Biochemist: The target is the Roadblock/LAMTOR2 domain-containing protein from Myxococcota.
Target sequence: MEGSLDRQLSAERPTERRAGRRDDTLGALGELLDSVRNDGEFQALAVADPTGVLVAGAGAYADCEELAALAPLVARRAANDTIPTRLDVVTRKMEVRRLIIDGIEVLLCGQGGETDALRRAAAGCARILGARRR
Starting minibinder, 66 residues: DPVEEVREVIDEFLERAEKFEDPEELREFSEKMRERLDRFAEEFPGNPEAQRQLRSFSIAIRVLDQ

In silico complex, binder last:
């Protein structure tokens, strides 16, 4: 279920690429998201690539897929009073943070939950994605 | 590169979709973009990453159409 982030991880480090290293990164993201989802009381929490493909998630899989798919729209939103009300309604409780770590762009998105917890998730994502180069 | 081509189509959709104020215009645009992505899927049937991007985009369109 990985998307273009999986390709980015693979393409940038061919001599250092190992299946175990990539799996460790995705596993670490999943564990981070599970922990933050519980602490921050999110209904769902997801990391997506910039095109909306789910990379890692916590909560029901279908909820994570929808969060990921909508994340690019939320991240690019202009002033809401000129955007169709359908988009505003379906994204009202979503928060999306764009993260760029060593050239890897991801969208961290949460449904419902606490802003401080989303910030902790962002810091964790940065540590995990940054560490893969070490 | 099929993955980059799908990404460019998705980026174009996202950029224009947020500017539509009329729900009917958004629905018509979404349908045209779905048809365009279906053509991309036919061009790259053996590319799993492109297929995942198409699936994700289809989910977003369905949510917006509800």
């Amino acid at each position: 279920m990985e998307g273009s982030l999986d390709r980015q991880l693979s393409a940038e480090r061919p001599t250092e690429r190992r299946a175990g290293r990539r799996d460790d990164t995705l596993g670490a993201l999943g564990e981070l998201l599970d922990s933050v989802r519980n602490d921050g009381e999110f209904q769902a929490l997801a990391v997506a690539d910039p095109t909306g493909v789910l990379v890692a998630g916590a909560g029901a899989y279908a909820d994570c897929e929808e969060l990921a798919a909508l994340a690019p729209l939320v991240a690019r939103r202009a002033a809401n009073d000129t955007i169709p009300t359908r988009l505003d309604v379906v994204t009202r409780k979503m928060e999306v943070r764009r993260l760029i770590i060593d050239g890897i762009e991801v969208l961290l998105c949460g449904q419902g939950g606490e802003t401080d917890a989303l910030r902790r998730a962002a810091a964790g994502c940065a540590r995990i994605l940054g560490a893969r180069r070490r | 590169d099929p993955v980059e081509e799908v990404r460019e189509v998705i980026d174009e959709f996202l950029e224009r979709a947020e500017k539509f104020e009329d729900p009917e215009e958004l629905r018509e645009f979404s349908e045209k973009m779905r048809e365009r992505l279906d053509r991309f899927a036919e061009e790259f049937p053996g590319n799993p990453e492109a297929q995942r991007q198409l699936r994700s985009f289809s989910i977003a369109i369905r949510v917006l159409d509800q």
Everything said here about binding comes from computation; none of it has been measured at the bench. The first step makes two mutations in the binder, R7Y near the start of helix 1 and V63L near the end of helix 3. How does the pair fare?

Structural biologist: R7Y with V63L is predicted to be beneficial, so both mutations are carried forward. In the starting design, R7 packs against the target's P50 and T51 and forms a salt bridge with its E105. Y7 gives up that charge pair, bonds to the backbone of P50 and lies against the target's R76. V63 touches E66, L70 and V90; L63 keeps the first two. The binder also shifts, bringing I10 onto L73 while L14 and L64 lose their contacts there. An aromatic ring may suit the mixed surface of P50 and R76, but the two mutations arrive together, so neither can take the credit.

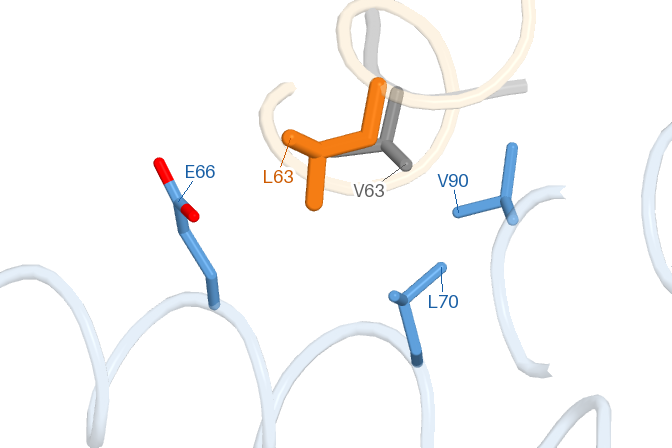
Close-up of V63L, with the old side chain in gray, the new one in orange and the target's E66, L70 and V90 in blue. Only one of the repeated predictions is pictured each time, with dashes for its possible hydrogen bonds; the text goes by what most predictions agree on, which may be fewer bonds.

Biochemist: The second step is a single mutation, A60I, in helix 3. What does the larger side chain do?

Structural biologist: A60I comes out behind the current lead in the prediction, and A60 stays. The alanine rests on the target's A69, and the isoleucine touches that same residue, so the added bulk reaches nothing new. Meanwhile the pose moves: Y7 loses its bond to the P50 backbone, I10 leaves L73, and E18 loses one of its backbone bonds, to R86. A new salt bridge from the binder's R62 to the target's E66 doesn't make up for this. My inference is that isoleucine is too big for the space beside A69.

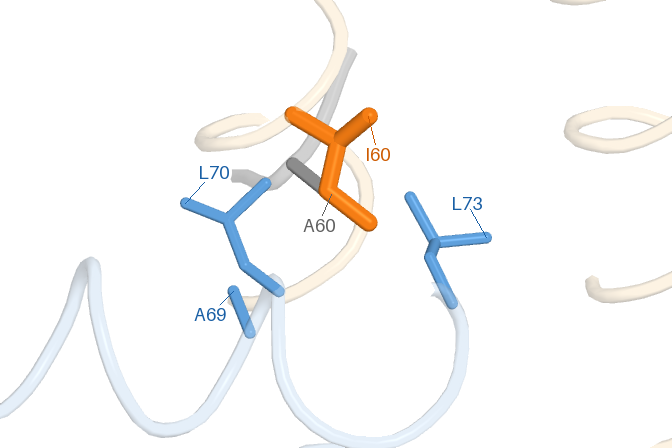
Close-up of A60I, with the target's A69, L70 and L73 drawn.

Biochemist: Next comes R52K, early in helix 3, which swaps one positive side chain for another. Does the prediction change?

Structural biologist: Hardly at all: R52K is predicted to be neutral, and the current lead keeps R52. Both side chains lie against the target's V53. Elsewhere Y7 gains a contact with T51, while E18 loses its contact with P84 and its bonds to the backbone of T85 and R86. The likely reason for the small effect is that lysine keeps the charge and much of the length of arginine.

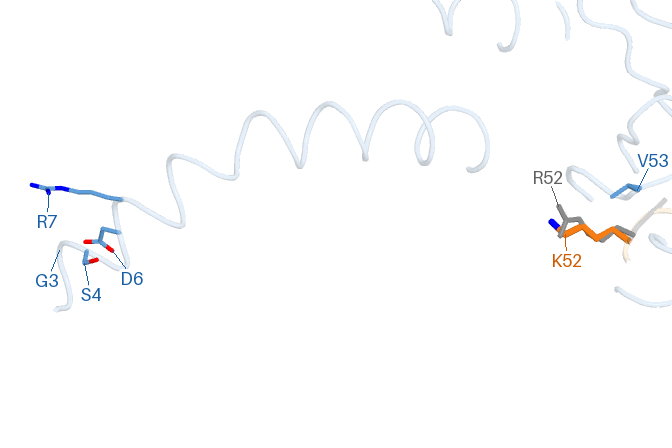
Close-up of R52K, with the target's G3, S4, D6, R7 and V53 drawn.

Biochemist: This step puts two tyrosines into helix 3, I59Y and L64Y. What happens?

Structural biologist: Together, I59Y and L64Y are predicted to be strongly deleterious, and neither is kept. In the current lead, I59 sits on the target's E65, E66 and A69, while L64 covers R86, L87 and V90. With both tyrosines in place, the model can't settle on a trustworthy placement for the binder, so there are no new contacts to interpret. Tyrosine is larger and more polar than either residue it replaces, which may not suit these greasy contacts. The step doesn't show which mutation does more harm.

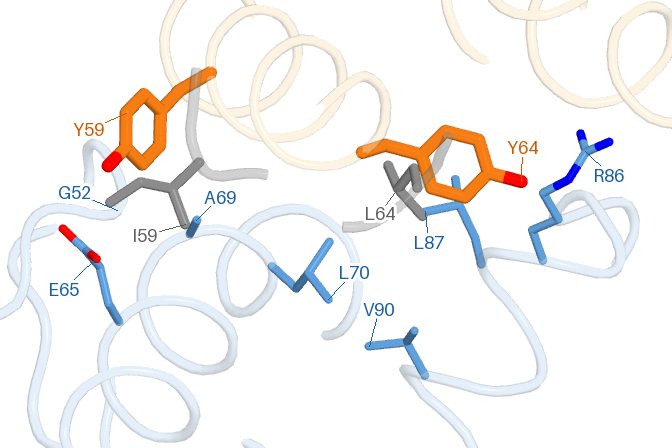
Close-up of L64Y and I59Y, with the target's G52, E65, A69, L70, R86, L87 and V90 drawn.

Biochemist: R55H is tried alone, also in helix 3. Does this position matter?

Structural biologist: Not noticeably: R55H is predicted to be tolerated, with binding about level with the current lead, which keeps R55. The arginine had a salt bridge with the target's E65 in the starting design, but it has had no lasting contact since the first step moved the binder. H55 only grazes E65. A side chain with so little to hold probably has little to lose.

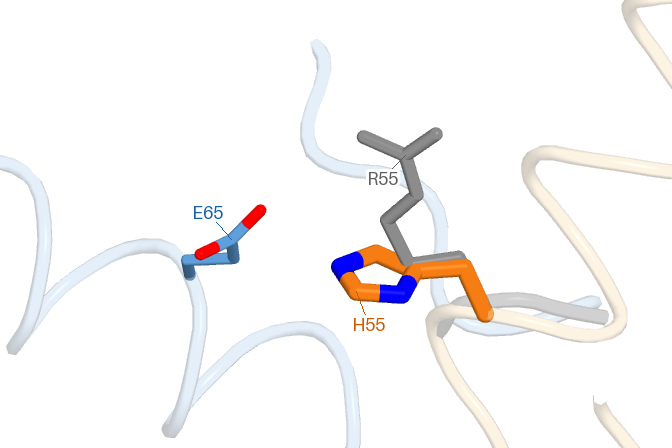
Close-up of R55H, with the target's E65 drawn.

Biochemist: Now four mutations come at once: Y7W in helix 1, and E49I, Q53Y and S56F along helix 3. What is the result?

Structural biologist: The set of Y7W, E49I, Q53Y and S56F is predicted to impair binding severely, and the current lead is unchanged. Before the step, Y7 bonds to the P50 backbone and touches R76, Q53 lies on T51, and S56 bonds to the backbone of G52. E49 has no steady partner. Afterward the predicted placement is too uncertain to read. One plausible problem is size, since phenylalanine is far bulkier than serine and can't make serine's hydrogen bond to G52. Still, with four mutations, the blame can't be assigned to any one.

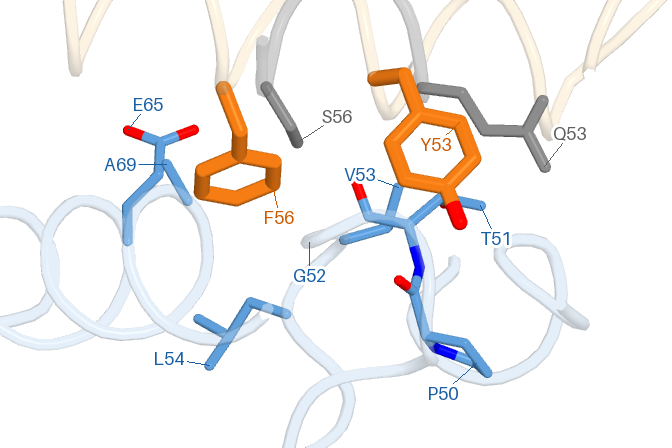
Close-up of S56F and Q53Y, with the variant laid onto the earlier design's pose and the target's P50, T51, G52, V53, L54, E65 and A69 drawn.

Biochemist: Another group of four follows: E18G near the end of helix 1, with E49Q, R52K and R55N in helix 3. How does it compare?

Structural biologist: E18G, E49Q, R52K and R55N together come out ahead in the prediction, and all four join the current lead. E18 had touched P84 and T85 and bonded to the backbone of T85 and R86. G18 has no side chain to do that, but its own backbone bonds to T85. Q49 now brushes D49 of the target, K52 stays on V53, and N55 touches nothing steadily. As the binder shifts, F13 and L14 gain contact with L73, L14 also reaches P72, and Y7 and I10 lose contacts. R52K made no real difference alone, so the gain may lie with the others or with the combination; the step can't say which.

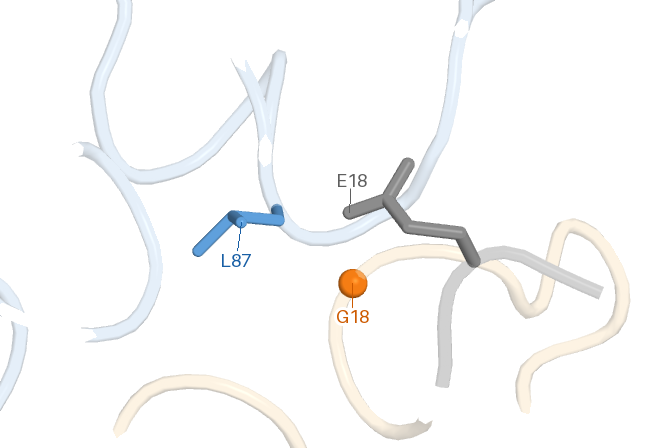
Close-up of E18G, with the old binder laid onto the new pose and the target's L87 drawn.

Biochemist: Two mutations in helix 1 come next, F13L and E15D. Both are fairly conservative. Are they accepted?

Structural biologist: No, F13L with E15D is predicted to be damaging, and F13 and E15 remain. F13 packs against the target's L73, and L13 holds no steady contact. E15 pairs its negative charge with R76, whereas D15 barely reaches that arginine. G18 also loses its backbone bond to T85. Both replacements are smaller or shorter than the originals, which may explain the lost reach, though their separate effects are unknown.

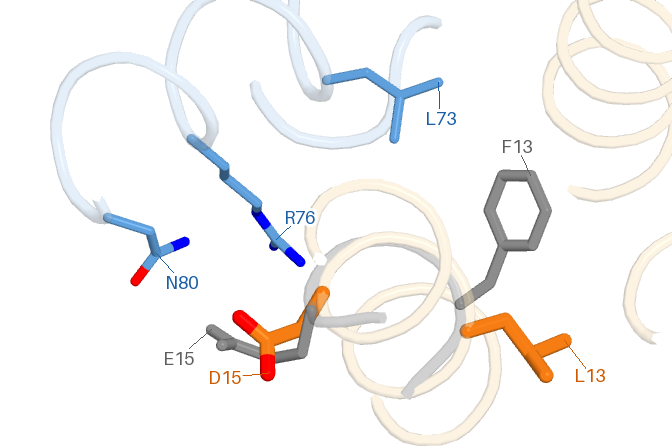
Close-up of E15D and F13L, with the target's L73, R76 and N80 drawn.

Biochemist: A60I is tried again, now on the changed background. Is the answer different?

Structural biologist: It is the same: A60I is predicted to impair binding, and the current lead keeps A60. Again both side chains touch only A69. The pose shifts, costing F13 its contact with L73 and E15 its salt bridge with R76, while G18 trades its backbone bond to T85 for one to T82 and L26 gains P84. Two backgrounds now point the same way, which supports the idea that this spot favors a small residue.

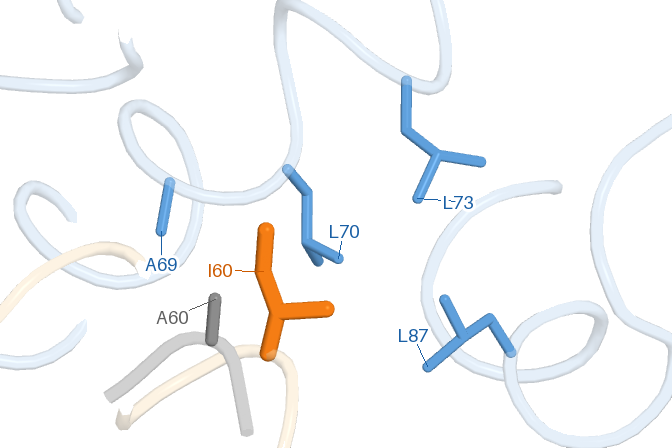
Close-up of A60I, with the target's A69, L70, L73 and L87 drawn.

Biochemist: The following step pairs E4Q with D11E, both in helix 1. What does the prediction say?

Structural biologist: E4Q with D11E comes out behind, so E4 and D11 stay. The contacts don't explain why. Position 4 has no steady contact before or after, and position 11 keeps its salt bridge with the target's R76 whether it is aspartate or glutamate. Nor does the step tell us which of the two mutations costs more.

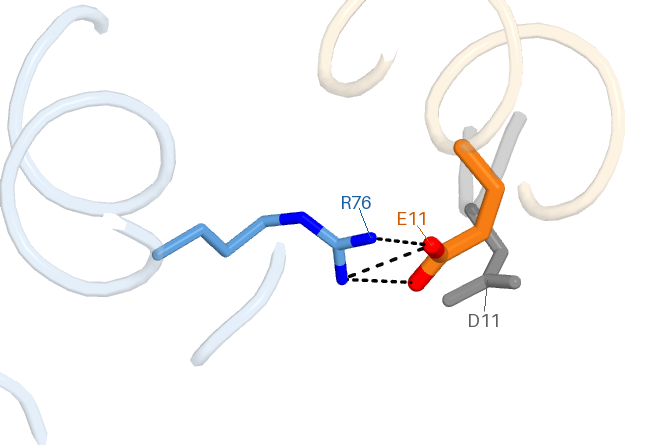
Close-up of D11E, with the target's R76 drawn.

Biochemist: Q53M changes a polar side chain in helix 3 to a greasy one. How does it do?

Structural biologist: Q53M is predicted to be deleterious, and Q53 remains in the current lead. The glutamine hydrogen-bonds to the target's T51. Methionine still touches T51 but can't form that bond, a likely part of the loss. The pose moves too: Y7 gains P50, while F13 leaves L73, L14 leaves P72 and L26 leaves R86.

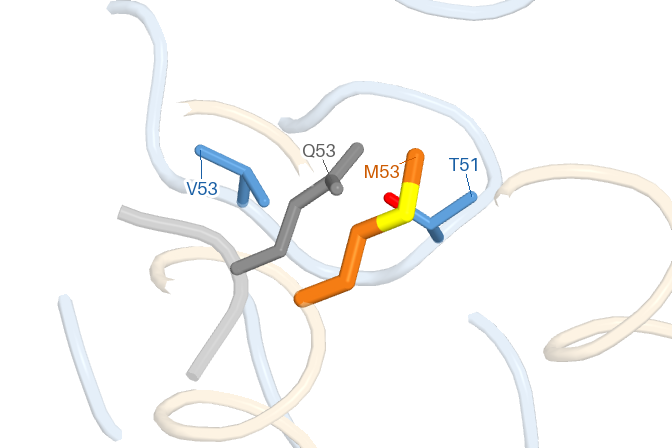
Close-up of Q53M, with the target's T51 and V53 drawn.

Biochemist: This step combines E15I in helix 1 with Q49E in helix 3. What is the outcome?

Structural biologist: E15I and Q49E together are predicted to be severely damaging, and neither is adopted. E49 actually gains contacts, touching the target's M1 and forming a salt bridge with its R7. On the other side, I15 has no charge to pair with R76 and hardly touches it. G18 loses its backbone bond to T85, and L64 loses R86. Losing the negative charge beside R76 may outweigh the new salt bridge, but the two mutations were not separated.

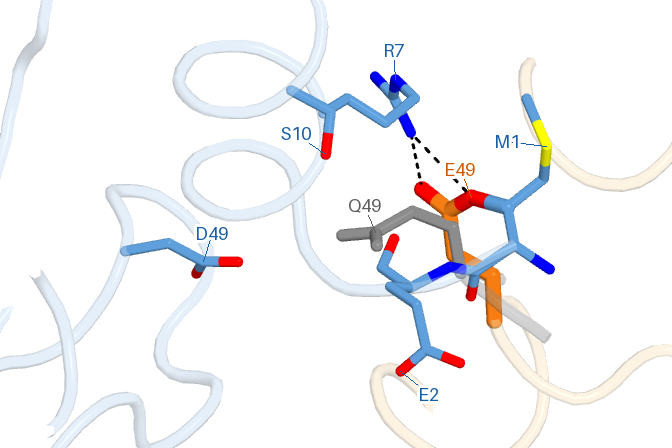
Close-up of Q49E, with the target's M1, E2, R7, S10 and D49 drawn.

Biochemist: L63V puts valine back at position 63 in helix 3. Does it matter now?

Structural biologist: L63V is predicted to be neutral, so the current lead keeps L63. Leucine touches the target's E66 and L70; valine touches both and V90 as well. Both are greasy and similar in size, which probably explains why the surface accepts either. It also suggests that V63L alone may not account for the gain in the first step, although the background has changed since.

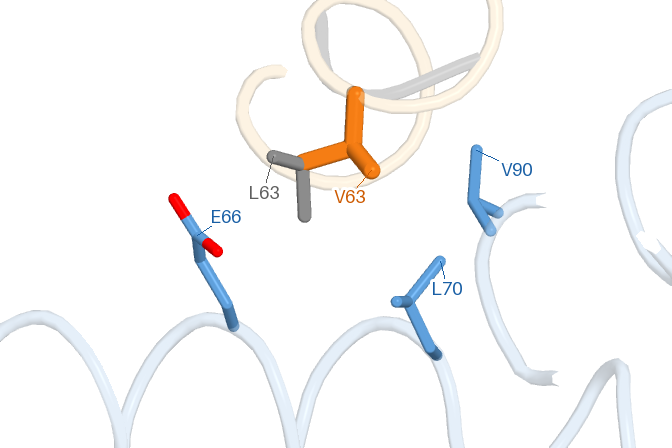
Close-up of L63V, with the target's E66, L70 and V90 drawn.

Biochemist: L54A trims a side chain in helix 3. What follows?

Structural biologist: L54A is predicted to improve binding, and A54 enters the current lead. As a lone mutation, it can be credited with the gain, but its own contacts don't explain it, because neither L54 nor A54 holds the target. What changes is the pose: V3 and V6 reach T51, and Y7 reaches P50. In exchange, L14 leaves P72, E15 loses its salt bridge with R76, and G18 loses its backbone bond to T85.

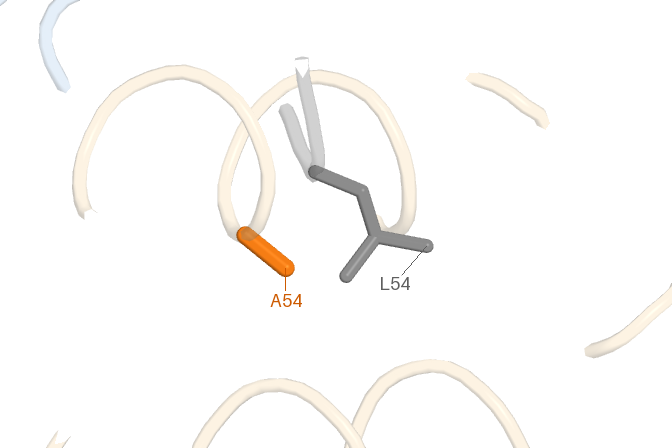
Close-up of L54A, where no target residue is close enough to be drawn.

Biochemist: Two buried-looking swaps come together here, D11L in helix 1 and L63H in helix 3. How do they fare?

Structural biologist: D11L with L63H is predicted to be highly deleterious, and both are left out. D11 had a salt bridge with the target's R76, while L11 merely grazes L73. L63 had covered E66 and L70, and H63 keeps only E66. The binder also settles in a different pose. Leucine can't pair with R76's charge, and histidine is more polar than leucine, so either mutation could contribute.

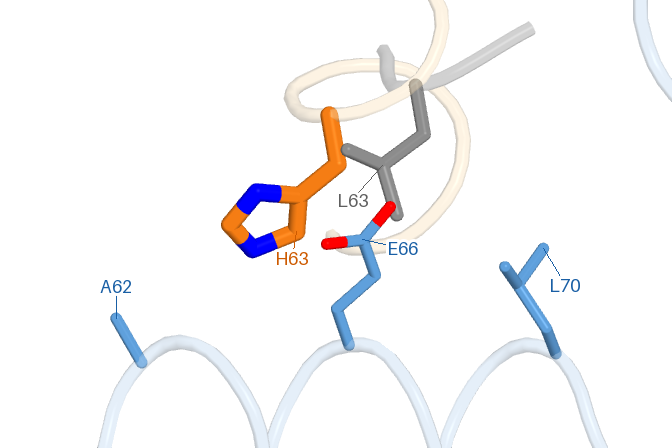
Close-up of L63H, with the target's A62, E66 and L70 drawn.

Biochemist: I10R places a positive charge in helix 1. What does that do?

Structural biologist: I10R is predicted to impair binding greatly, and I10 stays. The isoleucine packs against the target's P72 and L73. The arginine instead comes close to R76, where two positive charges should repel each other. V3 and V6 lose T51, and Y7 loses P50. R62 gains a salt bridge with E66, but that doesn't rescue the design.

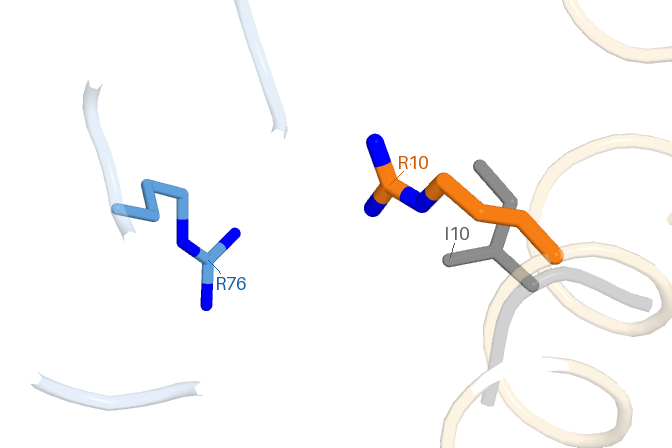
Close-up of I10R, with the old binder laid onto the new pose and the target's R76 drawn.

Biochemist: Which design is best overall, and how far has it come?

Structural biologist: The best is the lead set by L54A, which is predicted to bind far better than the starting design. It carries R7Y, E18G, E49Q, R52K, L54A, R55N and V63L.
Best design: DPVEEVYEVIDEFLERAGKFEDPEELREFSEKMRERLDRFAEEFPGNPQAQKQANSFSIAIRLLDQ

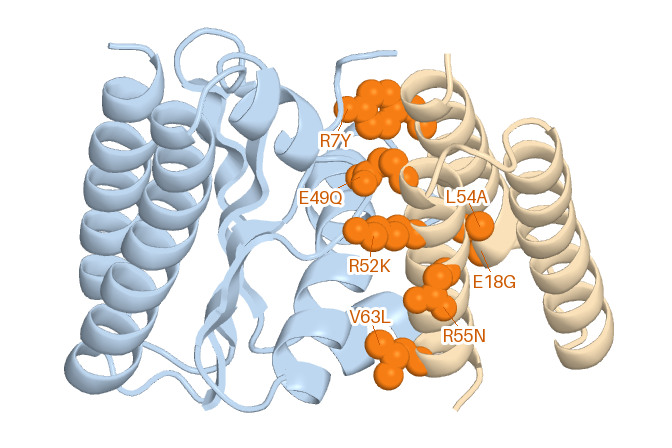
The whole final complex, with the target in pale blue, the binder in pale orange and the side chains that differ from the start shown as orange spheres.

Biochemist: So what does this target want from a binder?

Structural biologist: The predictions favor two helices, each with its own job. On helix 1, I10, F13 and L14 offer greasy contact to the target's L73, and an arginine at position 10 is best avoided. D11 supplies a negative charge for R76. An acid at 15 also looks useful, but less certainly: its salt bridge is absent from the best design, and its replacements were tested only alongside other mutations. Y7 is a reasonable choice against P50 and R76, though it was never isolated.

On helix 3, I59, L63 and L64 cover the greasy patch running from A69 and L70 to L87 and V90. Position 63 accepts leucine or valine, while polar or aromatic replacements across these three positions appear only in pairs that fare badly. Position 60 should stay small, the clearest lesson about size. Q53 should keep its hydrogen bond to T51, and S56 probably its bond to the G52 backbone. Position 52 takes lysine or arginine equally well, and position 55 seems undemanding. Finally, L54A is a reminder that a residue with no contact of its own can still matter to the predicted pose.